# A nanobody against a bacterial DUF2132 domain-containing protein

The starting design is a 125-residue nanobody that sets its three binding loops, CDR1, CDR2 and CDR3, against helices and loops of a bacterial DUF2132 domain-containing protein. All structures and binding outcomes here come from computation rather than measurement.

Target sequence: MYNQDPQHGITLEKMLTDLVDHFGWEELARRIPIKCFSNDPSIKSSLTFLRRTPWARAQVEQLDARMRR

Starting nanobody: QVQLVESGGGSVQAGGSLRLSCAASGRTSIVNAMAWFRQAPGKERENVAVILLATGSTYYAESVKGRFTISRDNAKNTVYLQMNSLKPEDTAVYYCAALLWMDPNLDRPNEDSYWGQGTQVTVSS

Predicted complex (target, then binder):
């Protein structure tokens, strides 16, 4: 069956990695102002925060979807 | 450093609409997001909607998705909450928040956020 979700098969880790590669941490923190993107940022610490914080995860997903269009 | 004034609350019958406004003043350049929260009697304050000022991206609680819309007027430092198809369970004090950072503890005042004093919304059946 053909999946029409543009984020199909894309993990949160991949979304975040791509956003960081595209914007850098500083610009990403300006667009999504969570401390883990500013204070000693890393993929690992940011994933930990995003997994427990649905509203923040939704913002990452929305920004990634815009970037992919 | 940031002052917030909510307005637009009131009483309405179920199925009705209200539009809340939140005017921000003071050192607004440090604000990265604006949000609406609500607190019903005997319940914990809960996030209703967030708008990120840099991107215009929004987030809604599942209980209000499709019925409420957060928007902004950057020229006047004002954020709105359009509330349609109101239900008795939407009855609460609604608070505007100006957020320096979005973190897990957005449900209460802290050093990373500024809060208005709230506006009452009452929805009768």
């Amino acid at each position: 069956m053909y999946n029409q979700d543009p984020q199909h098969g894309i993990t949160l880790e991949k979304m975040l990695t791509d956003l960081v590669d595209h914007f850098g941490w500083e610009e990403l923190a300006r667009r999504i102002p969570i401390k883990c993107f500013s204070n000693d940022p890393s993929i690992k610490s940011s994933l930990t925060f995003l997994r427990r914080t649905p509203w923040a995860r939704a913002q990452v997903e929305q920004l990634d979807a815009r970037m992919r269009r | 450093q940031v002052q917030l004034v909510e307005s637009g609350g009131g009483s309405v019958q179920a199925g009705g609409s209200l539009r809340l406004s939140c005017a921000a003043s003071g050192r607004t350049s440090i604000v990265n997001a604006m949000a609406w929260f609500r607190q019903a009697p005997g319940k914990e304050r809960e996030n209703v909607a967030v708008i990120l000022l840099a991107t215009g991206s929004t987030y809604y609680a599942e209980s209000v998705k499709g019925r409420f819309t957060i928007s902004r007027d950057n020229a006047k430092n004002t954020v709105y909450l359009q509330m349609n198809s109101l239900k008795p369970e939407d009855t609460a004090v609604y608070y505007c928040a100006a957020l320096l950072w979005m973190d897990p503890n957005l449900d209460r005042p802290n050093e990373d956020s500024y809060w208005g004093q709230g506006t009452q919304v009452t929805v009768s059946s």

Numbering runs sequentially along each chain, without an antibody scheme. The binder's N32, L52, W101 and M102 gather around the target's P33, with M102 hydrogen-bonding to it backbone to backbone. In CDR2, A54 and T55 rest against target R31, and Y59 against target W55. In CDR3, P104 meets target F49, L106 meets target W55, and D112 forms a salt bridge with target K35.

Each candidate is compared with the parent, the best design so far. Mutations always refer to the nanobody.

## Around the target's P33

What does W101Y do in CDR3?

Result: The candidate ranks about level with the parent, which stays. Tyrosine covers the same target residues as tryptophan: P33, I34, K35 and S38. Binder D103 gains a hydrogen bond to the target's K35 backbone, and P104 replaces L106 against target W55. Either aromatic ring seems to serve here.

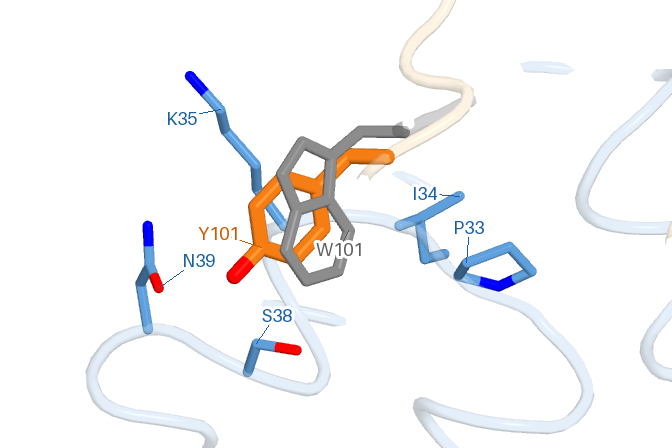
W101Y beside target P33, I34, K35 and S38, with the old side chain in gray, the new one in orange and the target's residues in blue. Here and below, any dashes link polar atoms that lie close in one sampled model; the discussion ignores those that don't recur across predictions.

How do N32R, L52F and D107N fare together, one in each loop?

Result: They are predicted to strengthen binding greatly, and this candidate becomes the parent. R32 lies against target P33, as asparagine did. F52 keeps leucine's contacts with target P33 and Q59 and also reaches target W55, while P104 gains a backbone hydrogen bond to that tryptophan. Position 107 makes no lasting contact either way. An aromatic ring between proline and tryptophan is a plausible source of the gain, but no mutation can be credited alone.

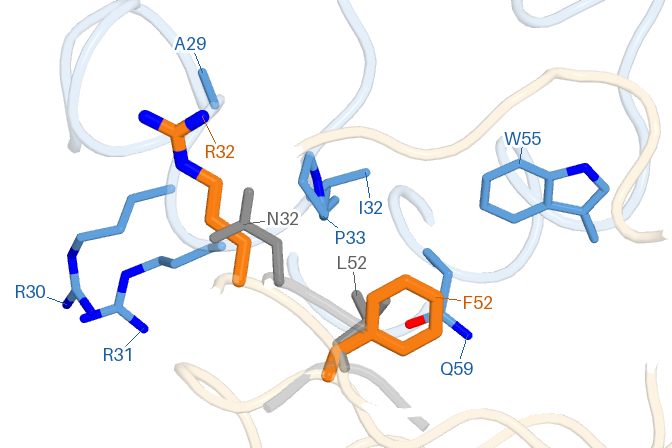
L52F and N32R near target R30, P33, W55 and Q59.

## CDR2 and the helix bearing Q59, Q62 and R66

What happens with S57N in CDR2?

Result: The candidate ranks far lower. The parent's serine hydrogen-bonds to target Q59 and Q62. Asparagine keeps Q62 but trades Q59 for R66, so the larger side chain may suit the space beside the glutamines less well.

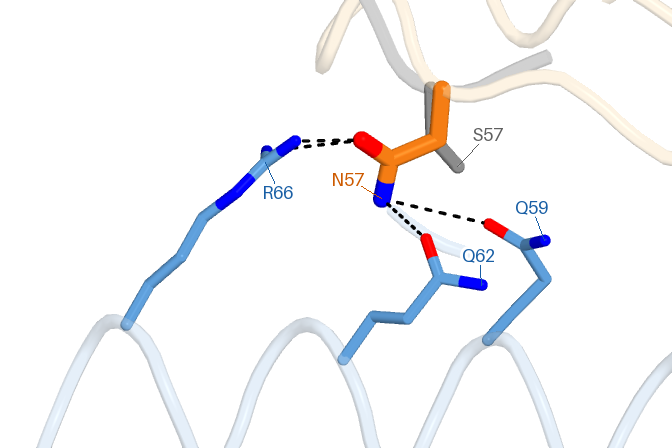
S57N with target Q59, Q62 and R66.

What about F52S and S57G in CDR2, with D112K in CDR3?

Result: The combination is computed to be highly unfavorable, and no reliable binding pose emerges. It removes the ring against target P33, W55 and Q59, drops the serine's hydroxyl, and puts a positive charge where aspartate paired with target K35. Any of these could contribute.

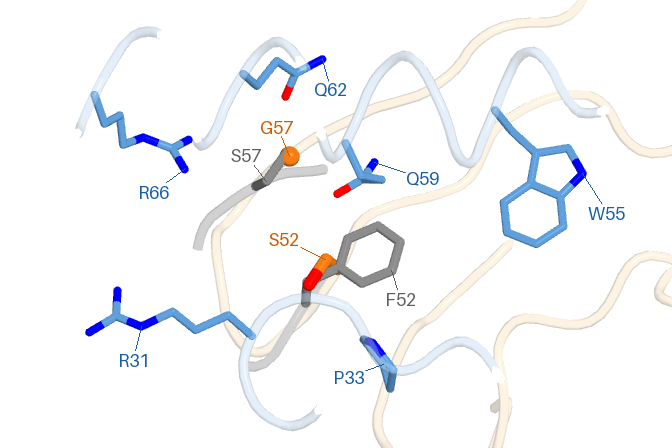
F52S and S57G near target P33, W55, Q59 and Q62.

How does S57E compare with the parent?

Result: This is expected to be a much weaker binder. Glutamate forms a salt bridge with target R66 but gives up the hydrogen bonds to Q59 and Q62. Binder T55 also loses its backbone bond to R66, and A54 its contact with target R31. The charge pair may come at the cost of how the loop sits.

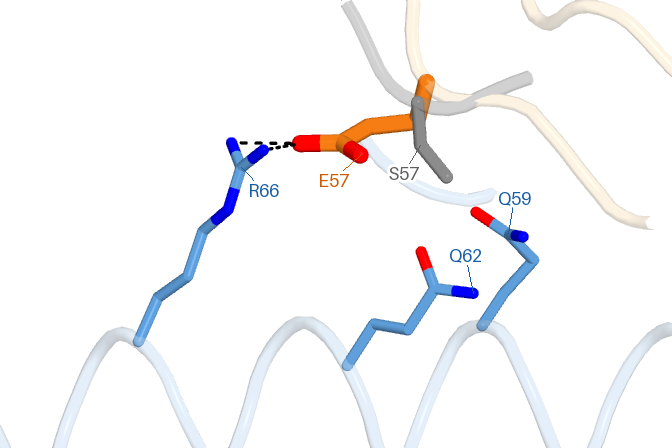
S57E beside target Q59, Q62 and R66.

## The loops facing the target's W55 and R30

What follows from L100E, P104A and L106F, all in CDR3?

Result: The ranking is essentially unchanged, and the parent stays. Position 100 only grazes target P33 before and after. Alanine at 104 loses the backbone bond to target W55 and most of the contact with F49, while F106 lies against that tryptophan as leucine did. M102 adds a backbone bond to target K35, so gains and losses may cancel.

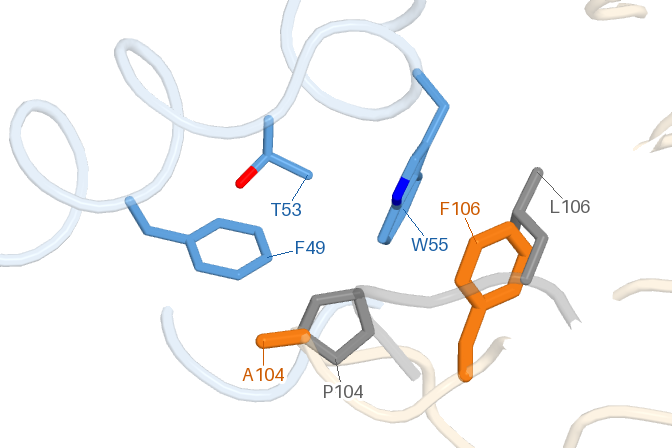
P104A and L106F near target F49, T53 and W55.

And F52I and A54L in CDR2, with L106G in CDR3?

Result: These are expected to hurt badly, leaving the model unsure where the nanobody sits. Isoleucine replaces the flat ring at target P33, leucine adds bulk beside target R30 and R31, and glycine removes a side chain from target W55. Crowding and lost packing are both possible causes.

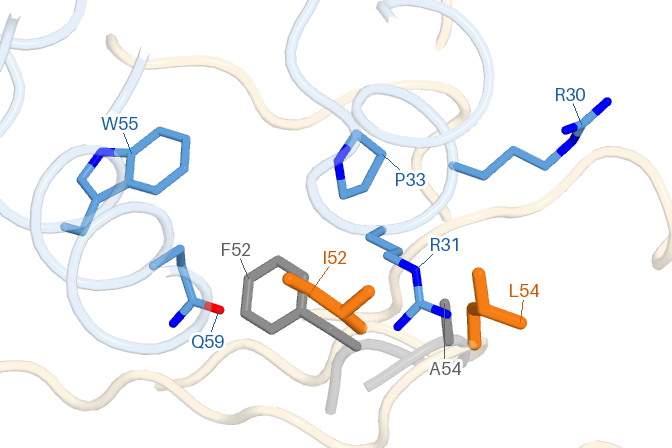
F52I and A54L with target R30, R31, P33, W55 and Q59.

What is the effect of R32Y in CDR1?

Result: It is predicted to weaken binding severely. Arginine lies against target P33, whereas the tyrosine variant has no dependable pose. Perhaps a rigid ring cannot fit where asparagine and arginine both do, though there are no contacts to confirm this.

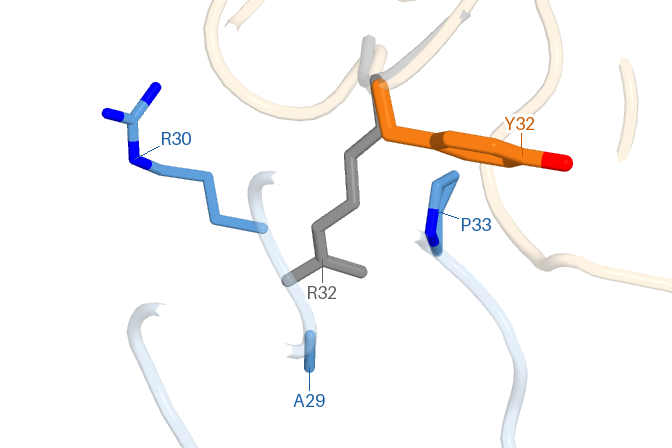
R32Y laid onto the parent's pose, near target A29, R30 and P33.

Where do A54P in CDR2 and L106P and N110L in CDR3 leave the design?

Result: It ranks far below the parent, again without a settled pose. Prolines replace residues that touch target R30, R31 and W55, while N110 had no persistent contact. Proline restricts the backbone and might distort either loop, but the three effects cannot be separated.

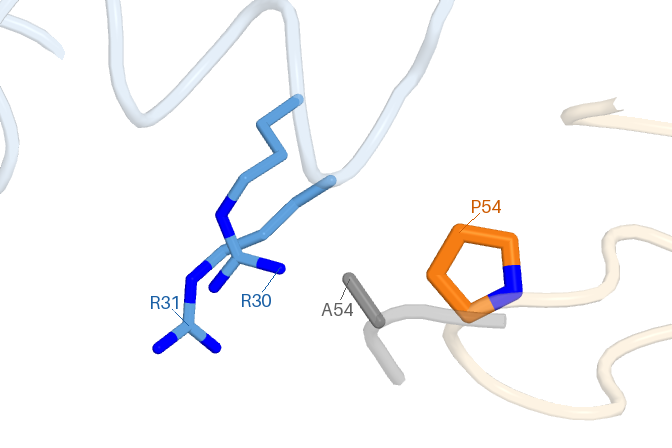
A54P beside target R30 and R31.

## The margins and the middle of CDR2

What does N110S do in CDR3?

Result: The mutation is computed to be favorable and is carried forward. Neither asparagine nor serine holds a contact with the target. Elsewhere, binder R32 gains target R30, while W101 loses A29, P33 and I34. These shifts do not explain the improvement.

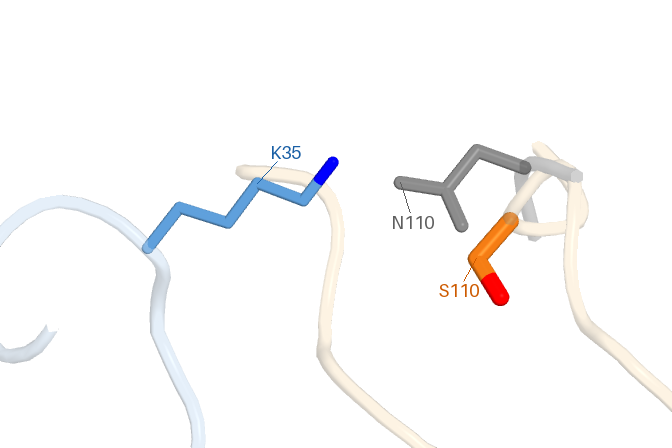
N110S with target K35.

How do S57N and Y59A in CDR2 fare with L106V in CDR3?

Result: A much weaker binder is expected. N57 now hydrogen-bonds to target Q59, Q62 and R66, and V106 still touches target W55. However, A59 loses tyrosine's contact with that tryptophan, and M102 no longer packs against target P33. S57N already ranked far lower alone, so the tyrosine's own worth remains uncertain.

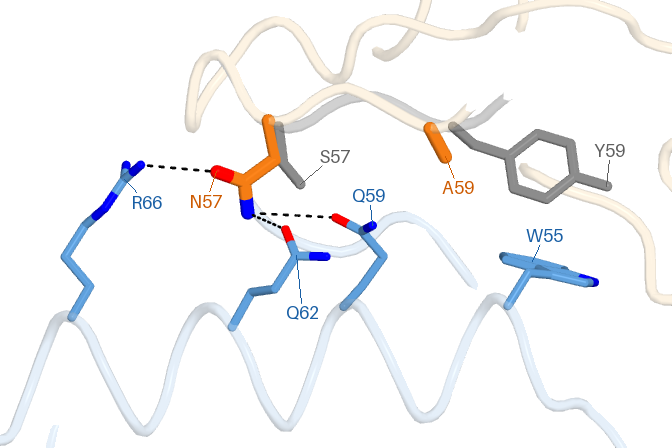
S57N and Y59A near target W55, Q59, Q62 and R66.

Does T58H in CDR2 change anything?

Result: Predicted binding stays about the same, and the parent is kept. Both threonine and histidine only brush target Q59, which suggests that this side chain contributes little.

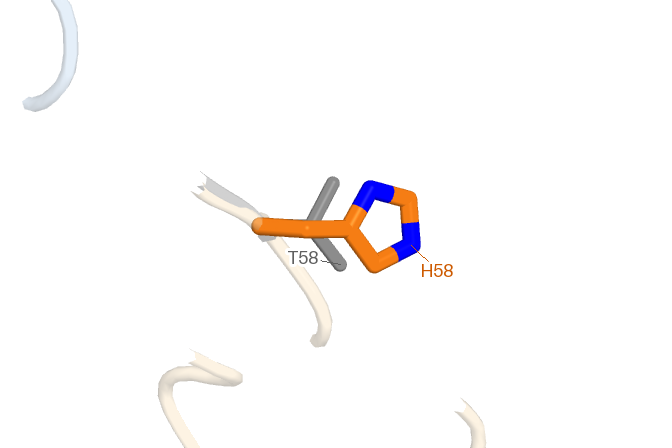
T58H, with no target residue close enough to be drawn.

What comes of T55W, also in CDR2?

Result: It is expected to help, and the candidate becomes the parent. Threonine touched target R31 and made a backbone hydrogen bond to R66. The binder's new W55 keeps both, hydrogen-bonds to the R31 backbone, and spreads across target I32, Q62, L63 and R66. Binder T58 also gains a backbone bond to target Q59. Tryptophan probably suits this site because it covers nonpolar surface while offering a ring NH as a hydrogen-bond donor.

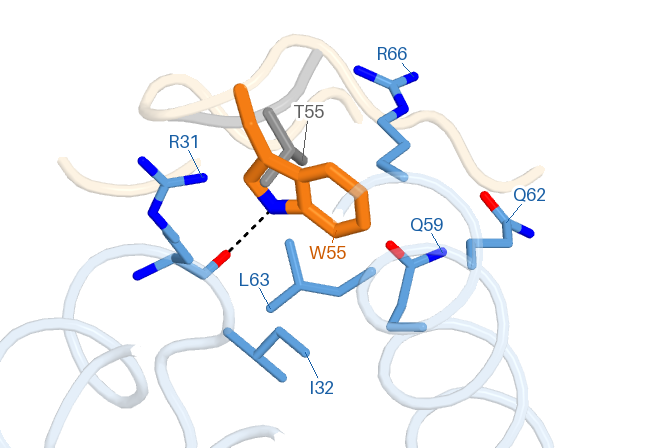
T55W among target R31, I32, Q62, L63 and R66.

## CDR2 between the target's R31 and R66

What happens with S57D?

Result: The candidate ranks far lower. Like glutamate, aspartate swaps the hydrogen bonds to target Q59 and Q62 for a salt bridge with R66. Binder W55 also loses its hydrogen bonds to target R31 and R66. Asparagine, glutamate and aspartate all engage R66 and all fare poorly, suggesting that serine's small size matters more than an extra partner.

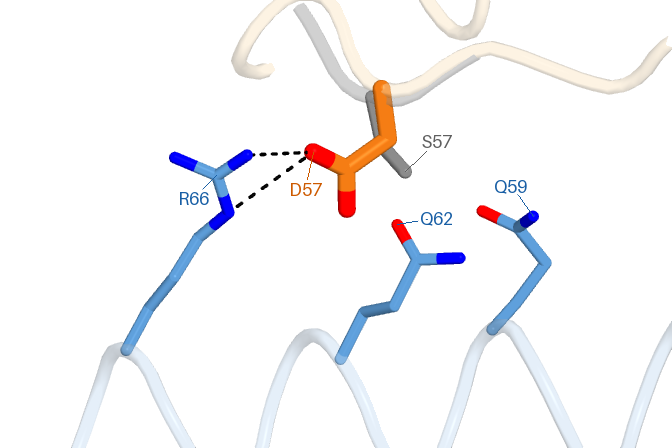
S57D with target Q59, Q62 and R66.

What about W55T in CDR2, with P104E and N107P in CDR3?

Result: Together they are predicted to weaken binding sharply. Threonine gives up tryptophan's broad packing and its bond to the target's R31 backbone. E104 keeps proline's contacts with target F49 and W55, and position 107 stays out of contact. The reversion likely explains part of the drop, and the CDR3 mutations may add to it.

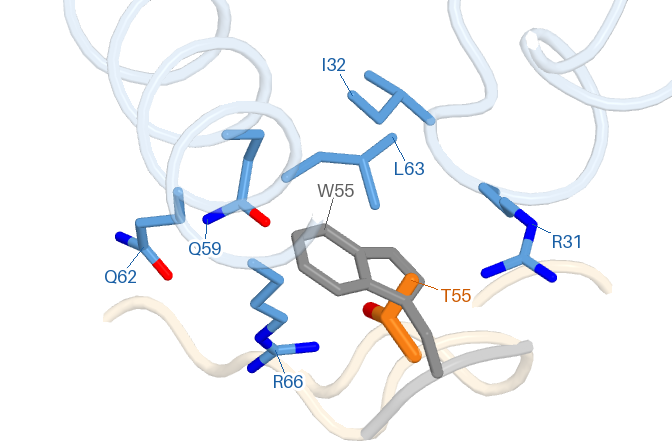
W55T near target R31, I32, Q62, L63 and R66.

How does F52N in CDR2 compare?

Result: The mutation is computed to be unfavorable. Asparagine hydrogen-bonds to target Q59 and the R31 backbone, but loses the ring's packing against target P33 and W55. Nearby, binder W55 loses target I32, and S57 loses its bond to Q62. The new polar contacts apparently do not make up for the lost nonpolar ones.

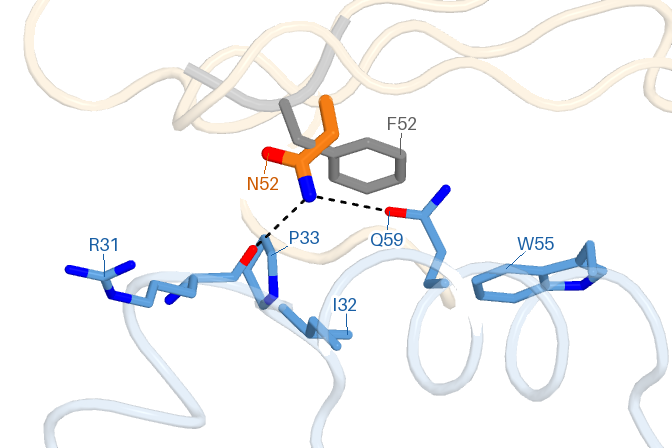
F52N beside target R31, P33, W55 and Q59.

## What this target wants from a binder

The best design overall carries N32R, L52F, T55W, D107N and N110S. It ranks far higher than the start, and its interface is predicted with confidence.

Final nanobody: QVQLVESGGGSVQAGGSLRLSCAASGRTSIVRAMAWFRQAPGKERENVAVIFLAWGSTYYAESVKGRFTISRDNAKNTVYLQMNSLKPEDTAVYYCAALLWMDPNLNRPSEDSYWGQGTQVTVSS

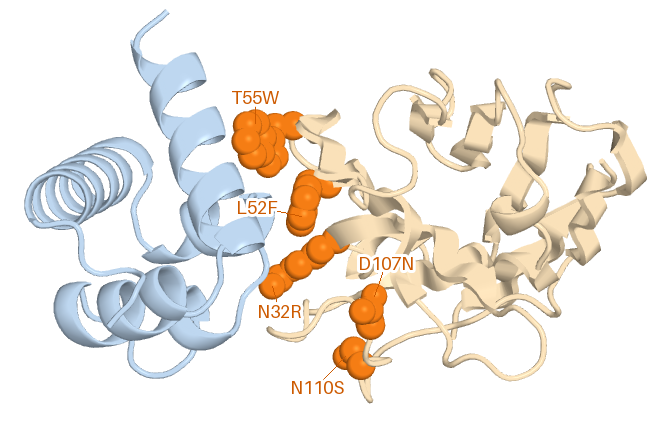
The final complex, with the target in pale blue, the binder in pale orange and side chains that differ from the start as orange spheres.

The predictions favor a CDR2 with two aromatic anchors: phenylalanine at 52 against target P33, W55 and Q59, and tryptophan at 55 between target R31, I32 and the helix bearing L63. At 57 they favor a small serine that bonds to target Q59 and Q62. In CDR1, arginine at 32 is strongly preferred to tyrosine.

CDR3 appears more tolerant. Tryptophan or tyrosine serves at 101, and serine is preferred to asparagine at 110, away from the interface. Binder Y59, M102, P104 and L106 surround the target's W55 in the best design, though none is tested alone.

The predictions argue against larger or acidic residues at 57, even when they pair with target R66, and against exchanging the ring at 52 for asparagine's hydrogen bonds. Leucine or proline at 54 and glycine or proline at 106 also warrant caution, although they appear only in combinations that ranked far lower.